# Editing a nanobody against ribosome assembly factor mrt4

The target is ribosome assembly factor mrt4 from Fungi incertae sedis.

Target sequence: MPRAKRAQVVSLTKVKSKGRDGRKQTMEAIREAIDTYDHVWVFSVHNMRNQYLKQVRNEFRTSRFFFGANRVMAKALGNTAEDEVAENIHKVSEKLVGDVGLLFTNQSVEETQKWFDQFTKDDYARAGTVATYRVVITAGEVLRGYTKEPFPNNMEPQLRQLGMPTMLRQGKITIDYDYVICEEGDKLTPQQAHLLKHFWEKMAVFKIKLLACYHKSSGELVGYAEESNDETNGESNDELGDEDGDESME

Starting nanobody, numbered sequentially along the chain: QVQLVESGGGLVQAGGSLRLSCAASGFEFFLYPMAWFRRAPGKEREFVAYISQSGSSTEYTDSVKGRFTISRDHAKNTVSLQMNSLRPEDTAVYYCAKKKYSGGDDYDYWGQGTRVTVSA

Modelled complex:
Amino acid sequence: MPRAKRAQVVSLTKVKSKGRDGRKQTMEAIREAIDTYDHVWVFSVHNMRNQYLKQVRNEFRTSRFFFGANRVMAKALGNTAEDEVAENIHKVSEKLVGDVGLLFTNQSVEETQKWFDQFTKDDYARAGTVATYRVVITAGEVLRGYTKEPFPNNMEPQLRQLGMPTMLRQGKITIDYDYVICEEGDKLTPQQAHLLKHFWEKMAVFKIKLLACYHKSSGELVGYAEESNDETNGESNDELGDEDGDESME
Amino acid sequence: QVQLVESGGGLVQAGGSLRLSCAASGFEFFLYPMAWFRRAPGKEREFVAYISQSGSSTEYTDSVKGRFTISRDHAKNTVSLQMNSLRPEDTAVYYCAKKKYSGGDDYDYWGQGTRVTVSA
């Protein structure tokens, strides 16, 4: 990326596995960002959505984001006190576990925290994700939303194809018994995810959580009190990884 | 263990305002929609207001639309209900609730409630 860092939009999409030159360019970009910015944040992403990352990137377009490829990011910073590129920055590398990234910015800690606390987006859950609560459609006329709106009658076959035991009674879509779309903890099938969308149930939440901030001026890493999600999600970044431990073949 | 703690109730004259707060703990707050319900003396508990996980969607029972505003604060794990232009019929115990499932009135966790009395 020969000239991207100040004048051009830098993609926030997850870094795909690259050859040796692409990893080298990423490491060089991180090292340039260390020189440019005073604050280095470690953040995690809940329910990744590229459209919402684009909004984050547009808001922080004078800053630099790196997401994915934890081993490459850690190498760029240094993994030990002996290899680190700035005072104590190896402590940032120690936090690069799971589905995390780095934000380099000169914005104040307070303003950065405020913005990310407010930037939260509801969305529909995708198949393969875990349902966060039970969703039940009660017996009788099939209604959606908290305002209890009916479906158009021509939707009955779609609901039936997705597994609901619907029928038309007196021109209304009905079910005879309560129907459970999903239980809390279910790994959602494509059919379940599709039903949640038809019922306007936005179960997924996109959120970027700020885990820690490194201050270049002092070498201090300040952790925040929220529990990290990375203890259960460590494998989500390793598909981008270095294929093996030798830099020459990555 | 989920806990919901309401506060901010009290005695107020008709036309006045109160702000209720609900402190939430014991679960990942931003993952769940939240609601306010109320129970007037001698009546069944009724829905008042709903807020989505992000706060981008809200819904209100007809009798409070335009007077009440639900909001949430992800940094403090709180849900609030701003109640303006209060009327004697708003007198009730107000409960904060964590969403249990769609399609019903049932919520799986409730607070202890905070009493609001609106005098004529």

All structures and binding effects here are computed and would need confirming by experiment.

## S54V

Were the binder to take on S54V, the predicted result would be a loss of binding. In CDR2, S54 lies against target T120 and K121 and hydrogen-bonds to target D122 through both backbone and side chain. The variant cannot be placed reliably, plausibly because valine removes the hydroxyl and adds a branch where space is tight.

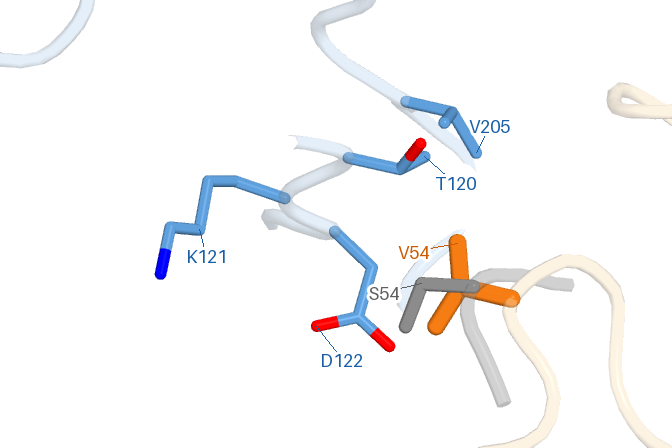
S54V beside target T120, K121 and D122, with the old side chain gray, the new one orange and target residues blue. Each close-up shows one of several predicted models, with close polar atoms joined by dashes; the description keeps to bonds found in a majority of the models.

## G103L

G103L, compared with the parent sequence, is predicted to enhance affinity. The CDR3 glycine only grazes target V136, T138 and K148, and leucine is similarly light on V136, I137 and T138. Extra hydrophobic surface may help, though the contacts do not clearly explain the gain. G103L joins the parent sequence.

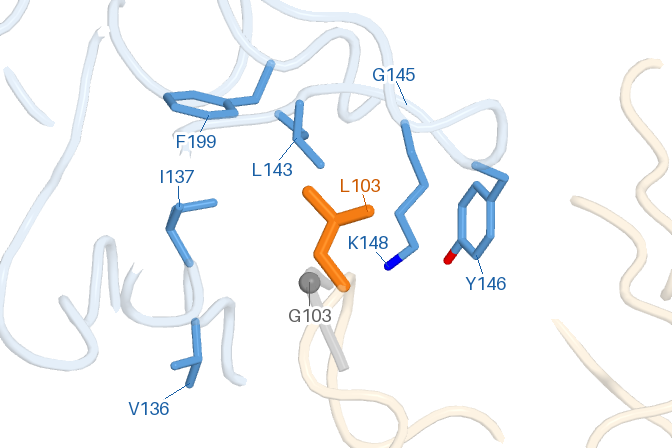
G103L with target V136, I137, L143 and F199.

## F29L

For the F29L variant, computed affinity declines sharply. F29 in CDR1 has no lasting target contact, yet its replacement leaves the binding mode uncertain. The ring may support the loop from within, positioning its neighbors.

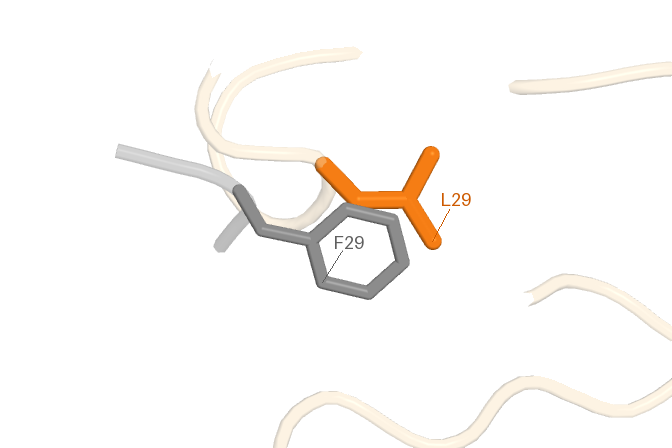
F29L, with no target residue near enough to draw.

## E28D/S56R

E28D/S56R probably impairs binding severely, and the model finds no dependable arrangement. Binder E28 forms a salt bridge with target K209, while binder S56 hydrogen-bonds to target D122. Aspartate shortens the acid's reach, and arginine may be too bulky despite a charge complementary to D122. This step cannot separate the two effects.

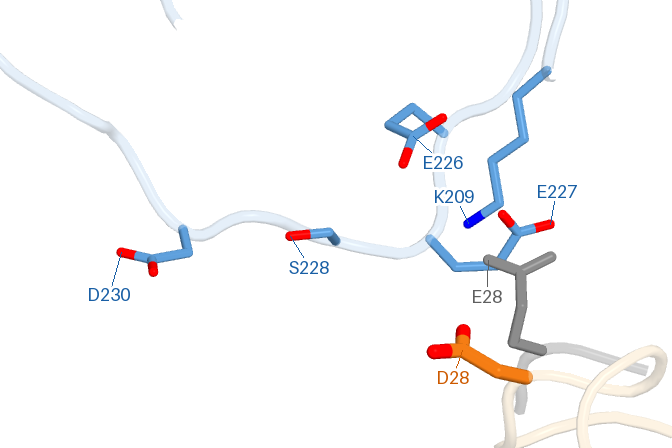
E28D with target K209, E226 and E227.

## Q53H

If Q53H is applied, binding is expected to go down steeply. Q53 in CDR2 hydrogen-bonds to the backbone of target K202 and rests against target V205. The variant has no trustworthy placement, suggesting that the rigid imidazole fits this spot poorly.

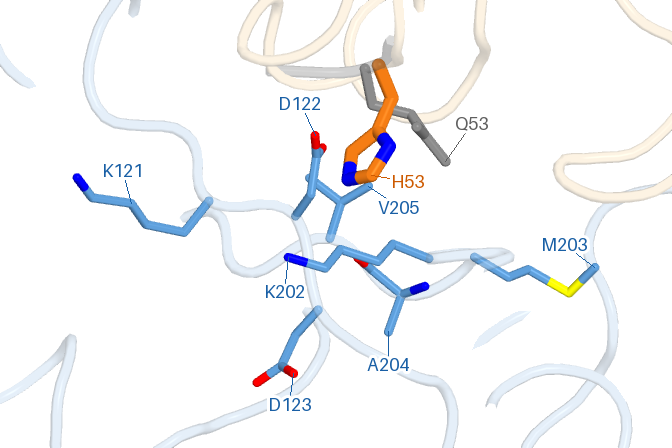
Q53H laid onto the earlier design's pose, with target D122, K202 and V205.

## E28D/Q53P

The affinity prediction for E28D/Q53P is a decline from the parent sequence. Binder D28 trades the salt bridge with target K209 for a hydrogen bond to N229. Binder P53 gives up the hydrogen bond to target K202 and sits against D122 and V205. Either lost polar contact could contribute.

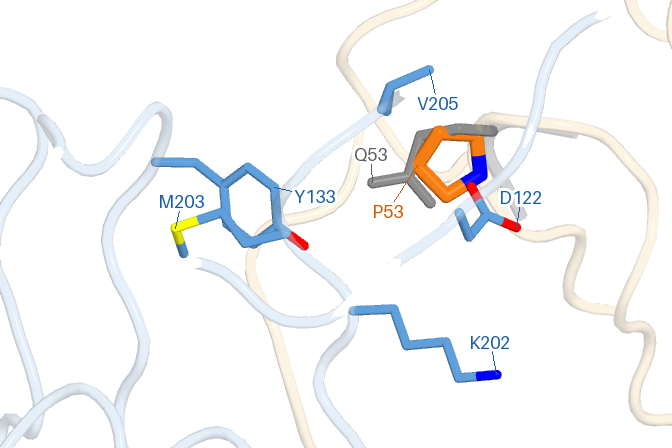
Q53P with target D122, K202 and V205.

## Q53P/S57E

Were the binder to take on Q53P/S57E, modelled binding would improve. Proline again meets target D122 and V205, while CDR2 position 57, previously without a stable contact, now forms a salt bridge with target K202. The charge pair may compensate for glutamine's lost hydrogen bond, but neither edit is tested alone. Both are carried forward.

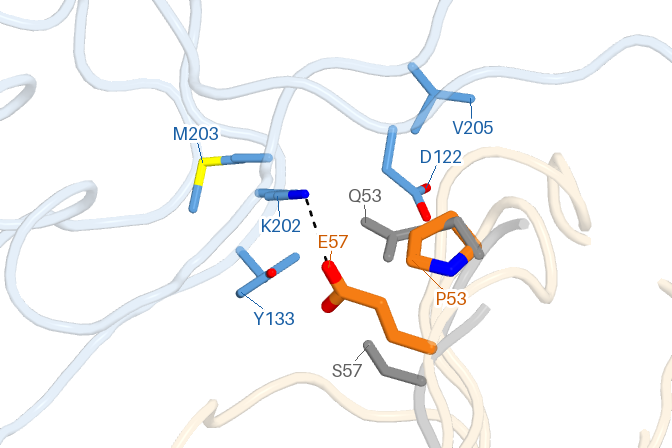
Q53P/S57E with target D122, K202 and V205.

## G104I/Y107M

G104I/Y107M is predicted to roughly preserve affinity. In CDR3, I104 gains contact with target T138, but M107 loses the tyrosine's hydrogen bond and packing with target Y146. Binder L103 also leaves target G145. Gains and losses may cancel, and the parent sequence stays unchanged.

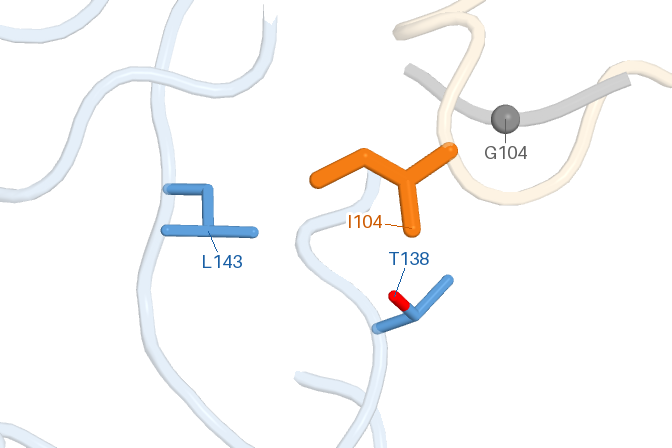
G104I with target T138 and L143.

## G55K/Y101M

For the G55K/Y101M variant, predicted affinity falls a long way. Binder G55 only brushes target D122, and binder Y101 leans on target V136. Lysine could strain a CDR2 turn that favors glycine, but without a reliable model of the variant the cause stays open.

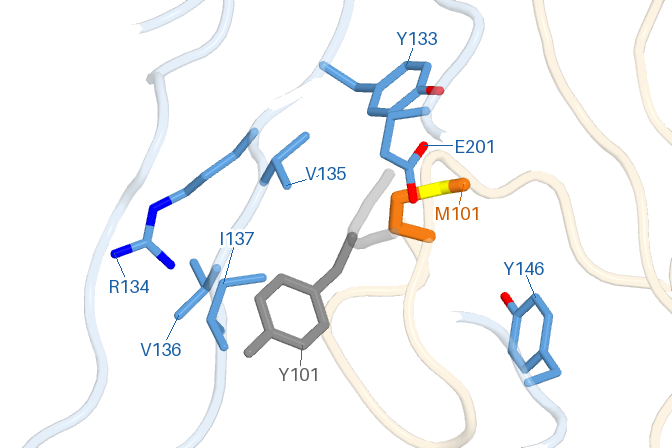
Y101M laid onto the earlier design's pose, with target R134, V135 and V136.

## Y101S/L103N

Y101S/L103N probably makes little difference to binding. Binder S101 keeps only a faint touch on target R134 and V136. Binder N103 exchanges leucine's contacts with target I137, G145 and F199 for a hydrogen bond to T138. Meanwhile, binder K99 gains contact with target Y133 and a hydrogen bond to Y146, perhaps offsetting the lost packing. The pair is not adopted.

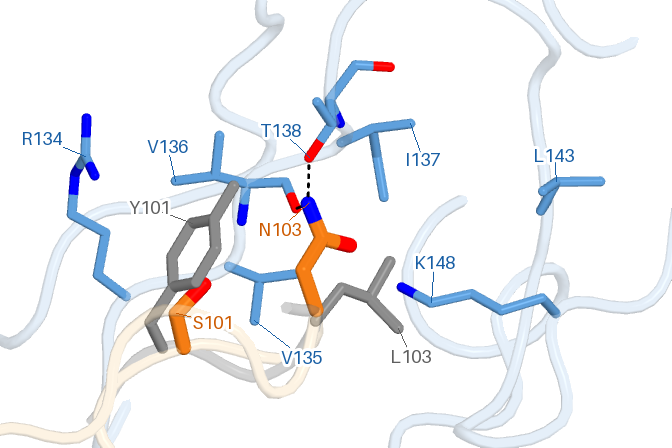
Y101S/L103N with target R134, V136 and T138.

## P33R/K100V

If P33R/K100V is applied, computed binding goes down. In CDR1, R33 swaps proline's packing against target Y133 for a salt bridge with E201. In CDR3, V100 loses lysine's marginal contacts with target Y133 and R134. Binder E57, H74 and L103 also lose packing, so the new charge pair seems not to repay the disruption.

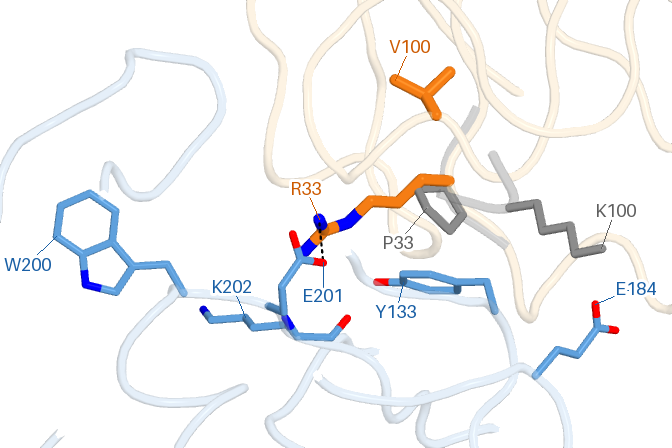
P33R/K100V with target Y133 and E201.

## F30D/Y107I

The affinity prediction for F30D/Y107I is a drop from the parent sequence. F30 in CDR1 spreads across target H46, V205, K207 and K209, whereas aspartate holds only K207, albeit with a salt bridge. Binder I107 loses the contact with target Y146. Removing either aromatic ring could account for the drop.

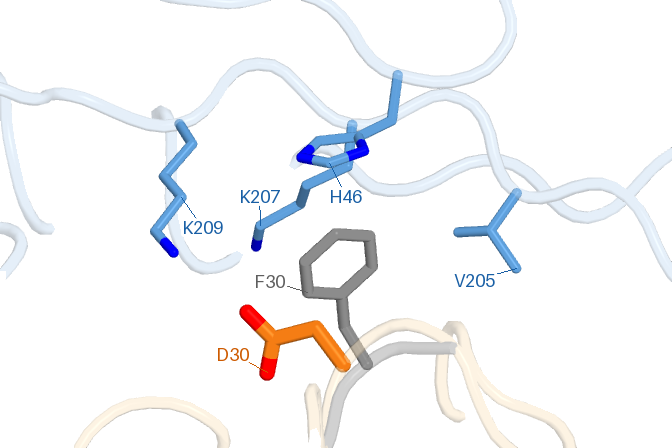
F30D with target H46, V205, K207 and K209.

## S54T/Y101F

Were the binder to take on S54T/Y101F, a large loss of binding would be expected. Both edits are conservative, yet no convincing complex emerges. Binder F101 retains the ring that met target V136, and binder T54 retains a hydroxyl for target D122. Threonine is branched like valine, so crowding at position 54 would fit both this step and S54V, although Y101F may contribute.

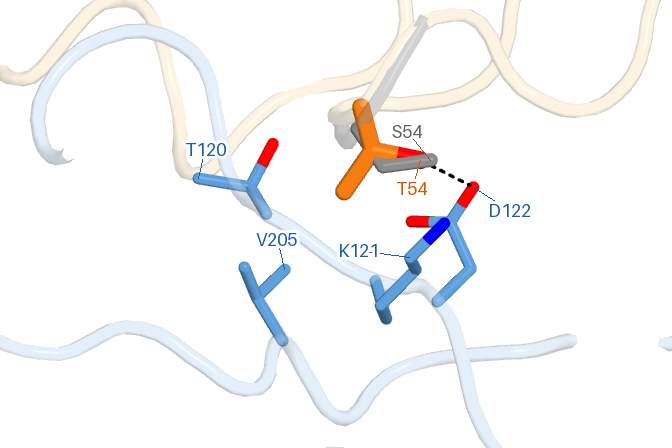
S54T with target T120, K121 and D122.

## P33L/K99R

P33L/K99R is predicted to reduce affinity greatly. Binder R99 keeps lysine's salt bridge with target E201 and contact with Y146, adding a hydrogen bond to the latter. Binder L33, however, meets target Y146 instead of Y133, and binder L31, Y32 and F47 lose their contacts with target H46, Y133 and Y146, respectively. The larger side chains may unseat the surrounding surface.

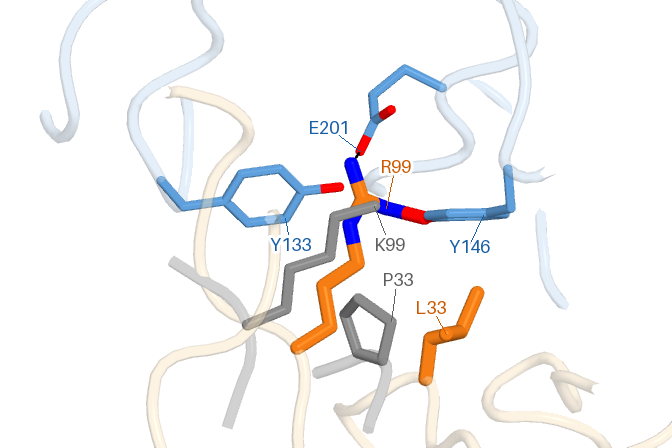
P33L/K99R with target Y133, Y146 and E201.

## Y101S/G104K

For the Y101S/G104K variant, modelled affinity improves. The binder shifts: its residue 101 now lies against target R134 rather than V136, and its S102 forms a backbone-to-backbone hydrogen bond with R134. Binder Y32 moves from target Y133 to T132, and binder K99 reaches Y133. Binder P53 and E57 lose packing with target D122 and K202, respectively.

A small residue at 101 may let the backbones approach. However, Y101S brings no predicted gain alongside L103N, and K104 has no persistent target contact, so the credit belongs to the pair. Both enter the parent sequence.

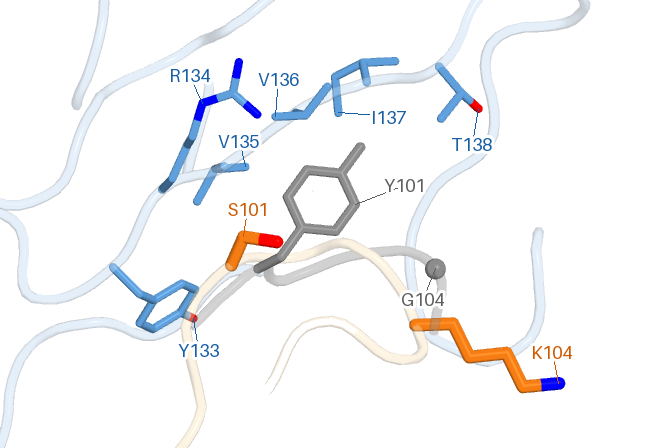
Y101S/G104K with target Y133, R134, V135 and V136.

## E28D/L103Y

E28D/L103Y probably impairs binding. Binder D28 keeps the salt bridge with target K209 but sits near the like charge of target E227. Binder Y103 touches target V136, as leucine does. Repulsion is a possible cause, but with binder P53, D73 and S101 gaining interactions, the contacts give no clear explanation.

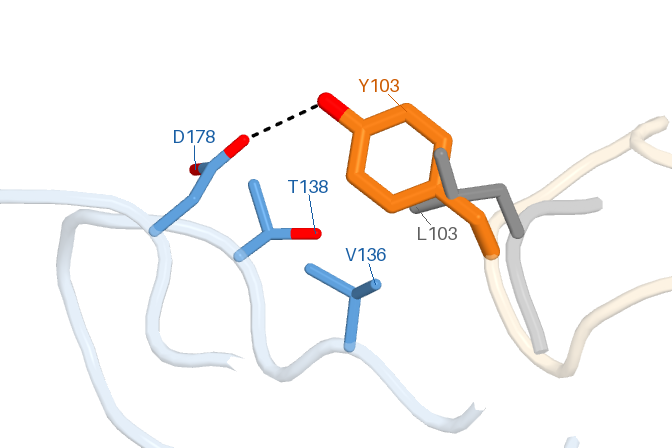
L103Y with target V136, T138 and D178.

## F30E/L103F

If F30E/L103F is applied, binding is predicted to go down sharply. Of the ring's former partners, binder E30 retains only target K207. Binder F103 moves onto target I137, R144 and G145, while binder L31, S101 and S102 lose packing with target H46, R134 and V135, respectively. Gains at binder E57 and K99 apparently fall short. As with F30D, an acid seems a poor substitute for the ring, though neither is tested alone.

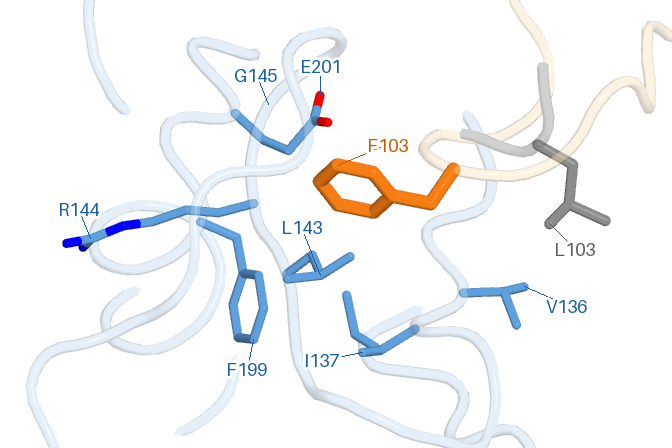
L103F with target I137, R144 and G145.

## Q53P/S57E/Y101S/G103L/G104K

The best design carries these five edits. It is predicted to bind far better than the starting nanobody, with moderate confidence in the modelled interface.

Final sequence: QVQLVESGGGLVQAGGSLRLSCAASGFEFFLYPMAWFRRAPGKEREFVAYISPSGSETEYTDSVKGRFTISRDHAKNTVSLQMNSLRPEDTAVYYCAKKKSSLKDDYDYWGQGTRVTVSA

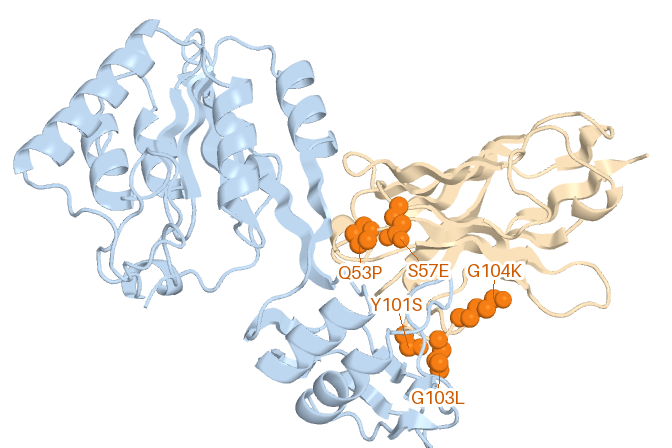
The final complex, with the target pale blue, the binder pale orange and side chains that differ from the start as orange spheres.

In CDR1, the predictions favor glutamate at 28 reaching target K209, phenylalanine at 30 covering the patch around target H46 and V205, and compact proline at 33 against target Y133. Binder F29 is worth keeping, probably for loop support.

In CDR2, they favor serines at 52, 54 and 56 hydrogen-bonding to target D122. Proline at 53, against target V205, is favored together with glutamate at 57, although that acid's salt bridge is absent from the final model.

In CDR3, they favor a backbone running along target R134 to V136, with leucine at 103 and the pairing of serine at 101 with lysine at 104.

The predictions argue against branching at binder position 54, leucine at 29 and histidine at 53. On the weaker evidence of paired edits, they also disfavor aspartate at 28, acids at 30, and larger side chains at 33, 55 and 56.